The starting design was an 88-residue helical minibinder, modelled against a bacterial N-acetyltransferase domain-containing protein with its second helix lying along the target surface. All the structures and binding changes here came from a computer model's assessment of predicted interfaces, and nothing was measured.

Target sequence: MNDLSFIGFDQVDVDGLLSIVNEDALRTHLIDHPYYDRESLKAWMDEKVKVDSMPGCRVRAVFVDEELAGWCGIQPDDQGFELAIVISQRFWGIGIAIYKTLIGWAKELGHKEVLFHLLDSRPEYQALNKMASKVYKTEQLGRRFTTYCIPLER

Starting binder: SMEEVYEELAELLEEVLKEGKIPDQEAYFIIELLLDKAEEAIENGELSKEDALELIEDLEIFLKAEMPDVYENFKDRIEELKEKAENA

Predicted complex (target, then binder):
Amino acid sequence: MNDLSFIGFDQVDVDGLLSIVNEDALRTHLIDHPYYDRESLKAWMDEKVKVDSMPGCRVRAVFVDEELAGWCGIQPDDQGFELAIVISQRFWGIGIAIYKTLIGWAKELGHKEVLFHLLDSRPEYQALNKMASKVYKTEQLGRRFTTYCIPLER
Amino acid sequence: SMEEVYEELAELLEEVLKEGKIPDQEAYFIIELLLDKAEEAIENGELSKEDALELIEDLEIFLKAEMPDVYENFKDRIEELKEKAENA
Repeated sequence: MNDLSFIGFDQVDVDGLLSIVNEDALRTHLIDHPYYDRESLKAWMDEKVKVDSMPGCRVRAVFVDEELAGWCGIQPDDQGFELAIVISQRFWGIGIAIYKTLIGWAKELGHKEVLFHLLDSRPEYQALNKMASKVYKTEQLGRRFTTYCIPLER
Repeated sequence: SMEEVYEELAELLEEVLKEGKIPDQEAYFIIELLLDKAEEAIENGELSKEDALELIEDLEIFLKAEMPDVYENFKDRIEELKEKAENA
């Protein structure tokens, strides 16, 4: 198993993260928006630093063996607190390890449940349905999502 | 359960064939979840050595044949699971 580390966005190279967030493979299922440039990504990163300091939130860049692989976190949305996992295609295969870390963080932060949003264009996966206490449709920024509510009790 | 694992594999195959797409991050997450469930079953003694190896080898054969790029991302994980199952 590769070593994962989780680093604050204030310590992350903008150019490295820029190439990851602009990958076509990641944008297929993200909200349709222009590519980030350095300035817009820097502003986004500064906002994530602020989110990281908010109660109930934690947002970090993910490194695999000291190489930047993406980012993840627990962040607020209109329905509660959501999990976010965004990993460069080259590192796909580490998502469950990151998910387990996020579940641990959510428990440390006192959450009773967290939300996981997948674009409605994806099939509903039976494994995710079995993990969720509720599954429902939501809309954010003009896109529809299937939202899985993940209980953290016990 | 073994039935749930096979159902998830069938859904992934249908997705690939129907849309002609290389699986995305969510599909990888589901494969990871299947492997994680298999590991738990091995550790908890819920699967015999023979059943565990059969499941892992079936998944490996499928990924090598139908999704070779996906297999490359999981090959080390698959080998770890085989070793764990053999030593269970």

Binder helix 2 made most of the contacts, reaching from the target's I85 and W92, across G93 to K100, to L118, Y125 and L128. The loop before it met the target's H29 and R122, and helix 4 touched W92 and G93. Each mutant was made from the best design so far, and a mutation was carried forward only if it improved the prediction.

The first mutation was Q25K, in binder helix 2. The glutamine hydrogen-bonded to the backbone of target I85, and both packed against and hydrogen-bonded to W92. Benchmarked against the starting design, the mutant ranked lower for predicted binding. It could not be placed reliably on the target, so there were no new contacts to read. A glutamine amide can both donate and accept hydrogen bonds, and the longer, charged lysine, which only donates, probably could not stand in for it.

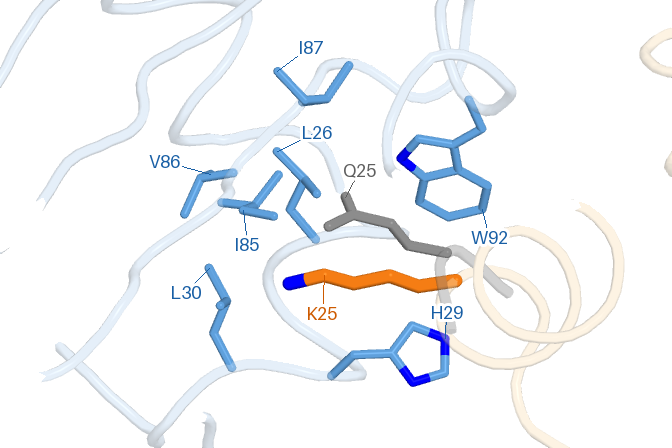
Q25K near target I85, I87 and W92, with the old side chain in gray, the new one in orange and target residues in blue. Throughout, dashed lines are the polar contacts of just the one model drawn; a bond that most other predictions lack is treated as absent in the text.

F29Y added a hydroxyl to a helix 2 ring that packed against target G95, I96, Y99 and L128. Taken on its own, the mutation appeared to disfavor binding in the model, and the binding mode became uncertain. Those neighbors are largely nonpolar, so the hydroxyl may have found neither room nor a hydrogen-bond partner.

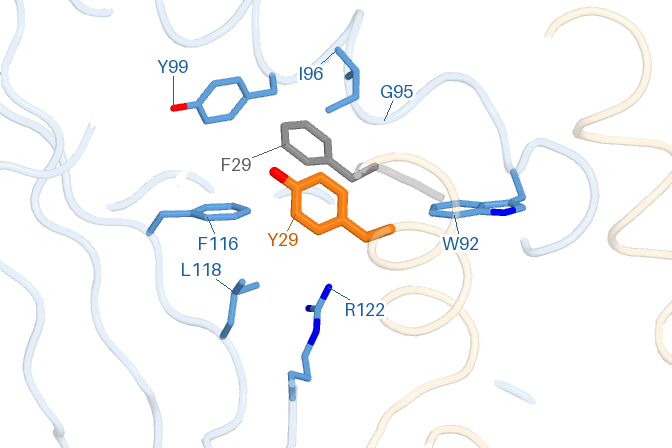
F29Y with target G95, I96, Y99 and F116.

F74L changed a helix 4 residue that rested on target G93. This mutant was predicted to bind worse, with no dependable placement. Glycine leaves the backbone exposed, and a flat ring may cover it better than a branched leucine. The ring might also have supported the binder's own fold.

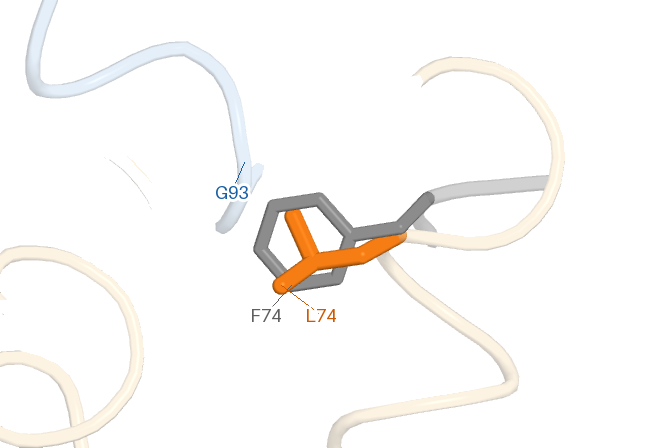
F74L beside target G93.

D24E lengthened the binder loop residue that packed against target H29 and R122 and formed a salt bridge with the arginine. The prediction was for looser binding, and the model did not settle on a convincing complex. Since the charge was unchanged, the extra methylene probably put the carboxylate in a less useful place.

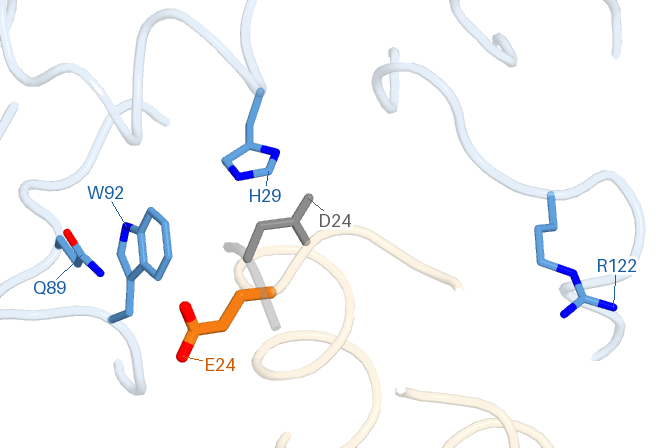
D24E with target H29, W92 and R122.

Q25N shortened the glutamine that bonded to the target's I85 backbone and W92. Against the best design so far, it lost on predicted affinity, and its position on the target was unclear. Asparagine keeps the amide, so this result and the lysine one suggested that the site needed the right group at the right reach.

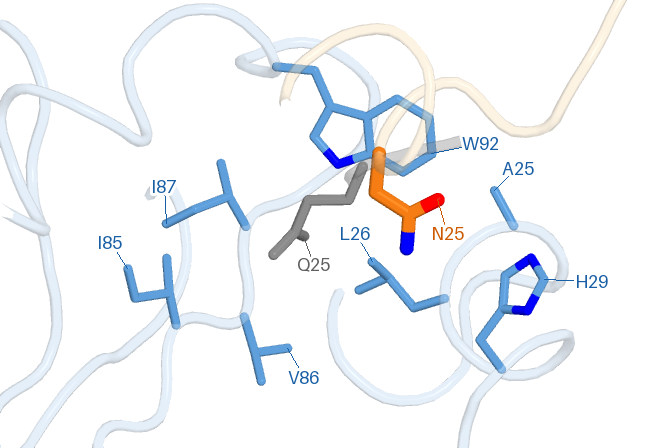
Q25N laid onto the earlier design's pose, near target I85, I87 and W92.

D24Q put a neutral amide in place of the aspartate paired with target R122. The mutation made the modelled binding worse and left no trustworthy arrangement to inspect. Glutamine cannot form a salt bridge, and it shares glutamate's extra length, so both results at this position pointed toward a short acidic side chain.

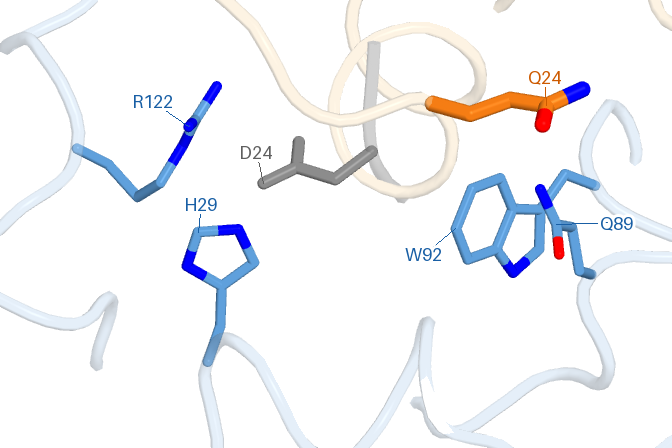
D24Q laid onto the earlier design's pose, near target H29 and R122.

Q25D put an acid where the binder's amide had met target I85 and W92. Compared with the best design so far, it ranked lower for computed binding, again without a well-defined complex. Aspartate is shorter, and its carboxylate cannot donate a hydrogen bond to a backbone carbonyl. Like lysine and asparagine, it presumably failed to reproduce glutamine's combination of length and bonding.

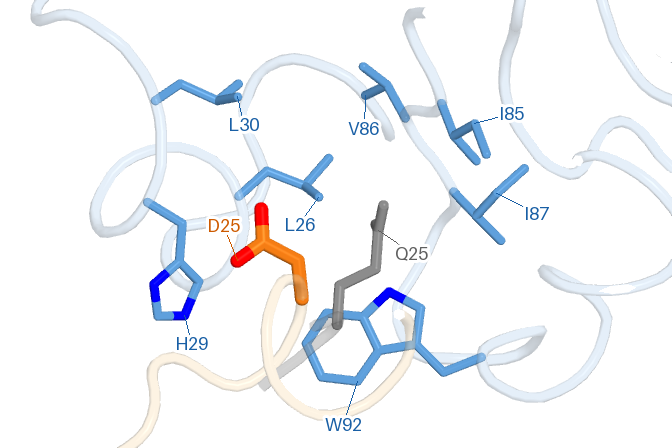
Q25D with target I85, I87 and W92.

E32M replaced a helix 2 glutamate that lay against target G93 through I96 and hydrogen-bonded to the backbone of I94, G95 and I96. By itself, the change appeared unfavorable for predicted binding, and the docking became unreliable. Backbone NH groups at the start of a helix make a good cradle for a carboxylate, and a methionine of similar size probably left them unsatisfied.

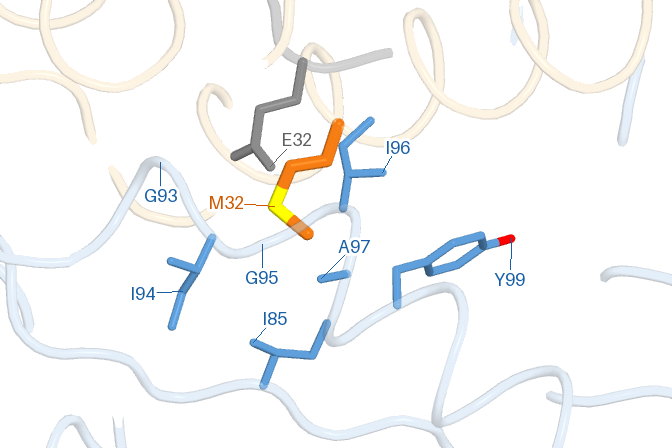
E32M against target G93, I94, G95 and I96.

P23D changed a binder loop proline that only grazed target W92. The mutant probably bound worse, according to the model, which could not position it with confidence. Such a slight contact explained little. The proline may instead have stiffened the loop leading into binder D24 and Q25.

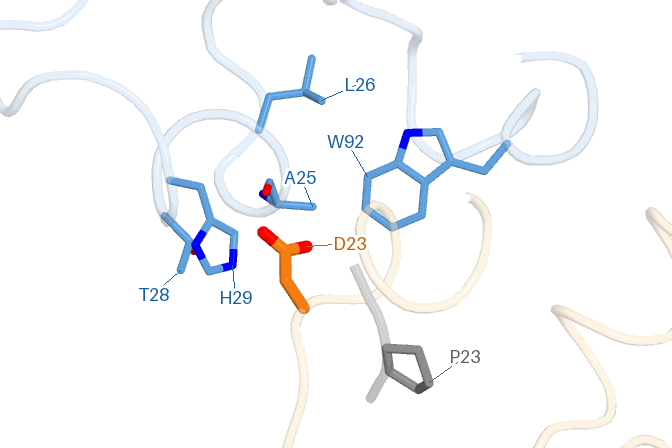
P23D laid onto the earlier design's pose, near target H29 and W92.

I30D swapped out the helix 2 isoleucine that packed against target Y125 and L128. Binding was computed to be looser, and no clear pose emerged. Burying a charge against an aromatic ring and a leucine costs hydration with little in return, which was the likely problem.

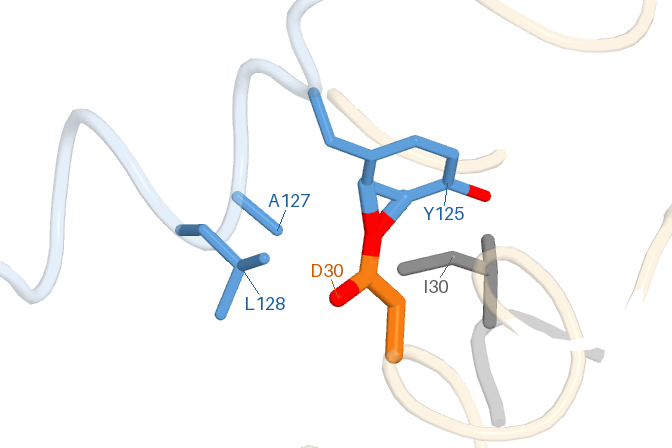
I30D with target Y125, A127 and L128.

N73D altered the helix 4 asparagine that hydrogen-bonded to the backbone of target W92. It lost to the best design so far on expected affinity, and how it would sit remained uncertain. The two side chains have nearly the same shape, so the likely cause was the new charge or the loss of the amide as a donor.

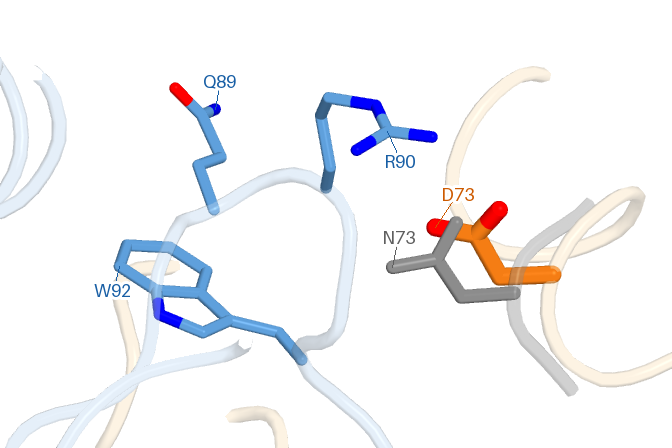
N73D near target Q89, R90 and W92.

I22P changed a binder loop residue that had no persistent contact with the target. The mutation made predicted binding better, and this mutant became the best design so far. The proline did not engage the target either, but binder E19 now packed against target P123. A second proline next to P23 may have restricted the loop to a shape that suited the interface.

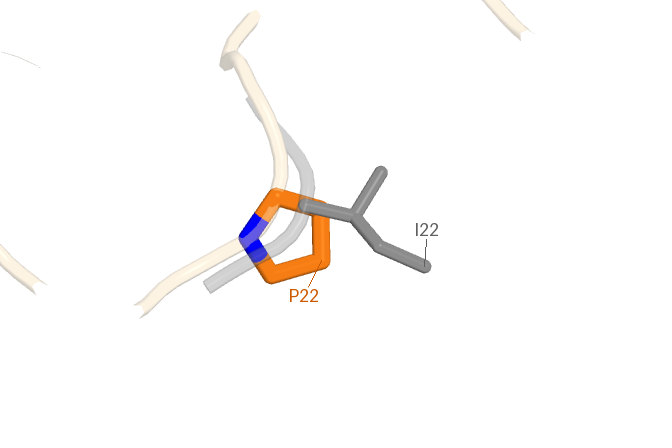
I22P, with no target residue close enough to be drawn.

G20A, added on top of I22P, put a methyl group on a helix 1 glycine that made no steady target contact. Benchmarked against the best design so far, it ranked far higher for predicted binding and was carried forward. The alanine also stayed clear of the target, but the pose shifted. Binder Q25 gained packing and a backbone hydrogen bond with target I87, and E26 gained a hydrogen bond to the L119 backbone. Meanwhile, binder E19 left P123, D24 lost a hydrogen bond to Y125, and E26 stopped packing on that tyrosine. Alanine favors helix and allows fewer backbone shapes than glycine, so it may have reset the end of helix 1 and seated the following residues better against the target's strands.

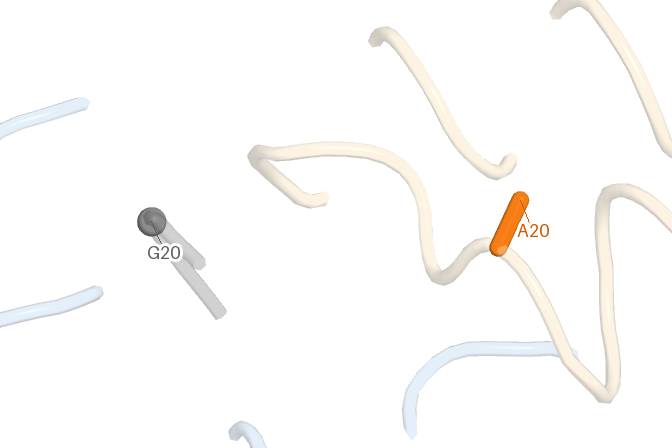
G20A with the old binder laid onto the new pose and no target residue close enough to be drawn.

L34I, made on the I22P and G20A background, changed a helix 2 leucine that just brushed target A127. Taken alone, it appeared neutral for predicted binding and was not kept. The isoleucine had no lasting target contact. Elsewhere, the gains included a salt bridge from binder E40 to target K100 and packing of I30 on L128, while the losses included binder E32's hydrogen bonds to the G93 and I96 backbone. These small changes may simply have offset one another.

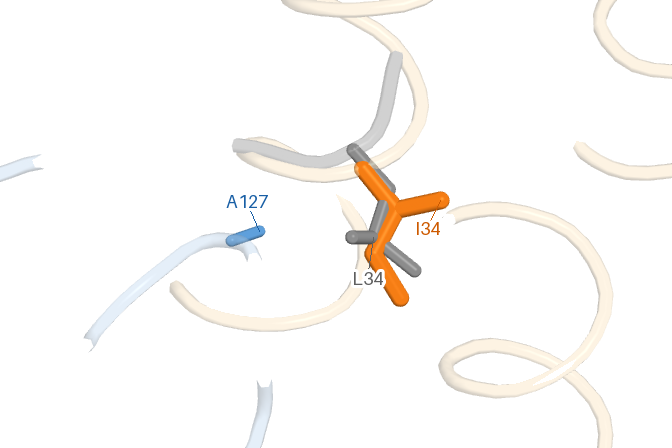
L34I beside target A127.

D51E lengthened a helix 3 aspartate that formed a salt bridge with target K130. The mutant was predicted to bind about equally well, so the aspartate stayed. The glutamate made no steady contact, which suggested that the bridge had contributed little, perhaps because binder E54 could also pair with that lysine.

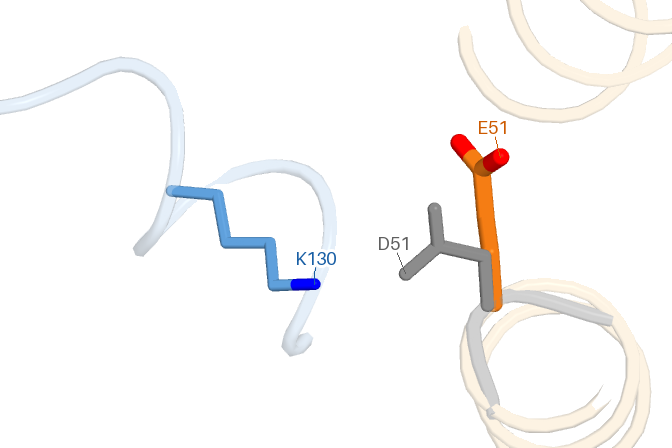
D51E near target K130.

A65F put a large ring in place of a helix 3 alanine that packed against target P123. Modelled binding was much like that of the best design so far, and the mutation was dropped. The phenylalanine touched both R122 and P123. There was evidently room for it, but extra contact with this loop seemed to bring no net benefit.

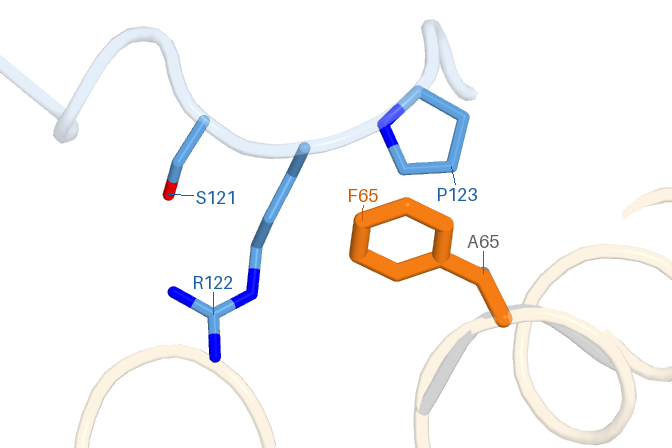
A65F with target S121, R122 and P123.

Y28A trimmed a helix 2 tyrosine that lay against target W92 and G93. Against the best design so far, it lost on predicted affinity. The alanine still touched W92 but not G93, and the binder shifted. Binder E15 picked up contacts with target Y125 and Q126, while E26 lost its hold on L119 and F29 came off F116. The tyrosine had probably braced helix 2 in position as well as covering the target's loop.

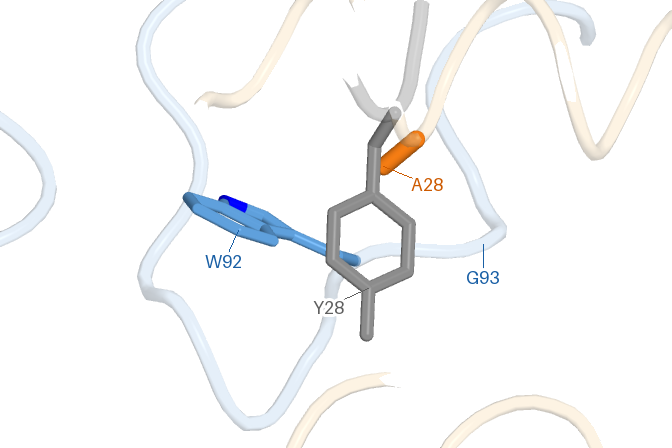
Y28A with target W92 and G93.

F29A removed the binder ring that, by this stage, packed against target G95, I96, Y99 and F116. The mutation made computed binding far worse. The alanine kept only F116. Binder L17, Y28 and I30 found new contacts with target I96, G95 and L118, respectively, but Q25 lost its I85 backbone bond and its packing against I87 and W92. Together with F29Y, this suggested a snug hydrophobic pocket that needed filling without a polar tip, and whose occupant helped hold Q25 in place.

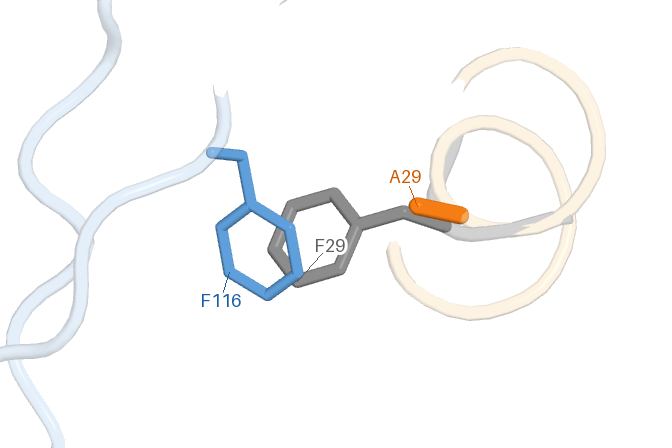
F29A with the old binder laid onto the new pose, beside target F116.

The best design overall carried I22P and G20A. It ranked far above the start for predicted binding and had a confidently modelled interface. Neither mutated residue made steady contact with the target, yet the final interface also took in helix 3, which ran along target R122, P123, Y125, Q126, A127 and K130.

Final binder: SMEEVYEELAELLEEVLKEAKPPDQEAYFIIELLLDKAEEAIENGELSKEDALELIEDLEIFLKAEMPDVYENFKDRIEELKEKAENA

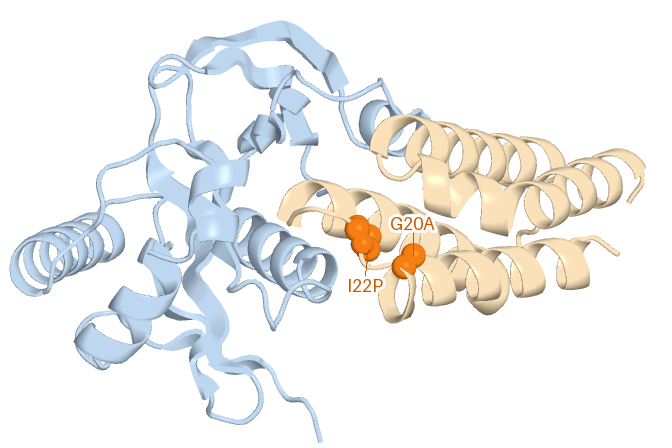
The final complex, with the target in pale blue, the binder in pale orange and the side chains changed by G20A and I22P as orange spheres.

For this target, the predictions favored a binder helix anchored by phenylalanine at 29, in the pocket formed by target G95, I96, Y99 and F116. Around it they favored glutamine at 25 for the I85 and I87 backbone, glutamate at 32 for the backbone around G95, an aromatic ring at 28 over W92 and G93, and a hydrophobic side chain at 30 against Y125. A short acid at binder 24 suited target R122, while asparagine at 73 and phenylalanine at 74 were preferred to the alternatives tried. Away from direct contact, alanine at 20 and proline at 22 helped, probably by shaping the approach to helix 2, and proline at 23 was worth keeping. The substitutions at binder 34, 51 and 65 made little difference. The changes to avoid, by these predictions, were shrinking the rings at 28 or 29, adding polarity at 29 or 30, and altering the reach or chemistry of the polar side chains at 24, 25 and 32.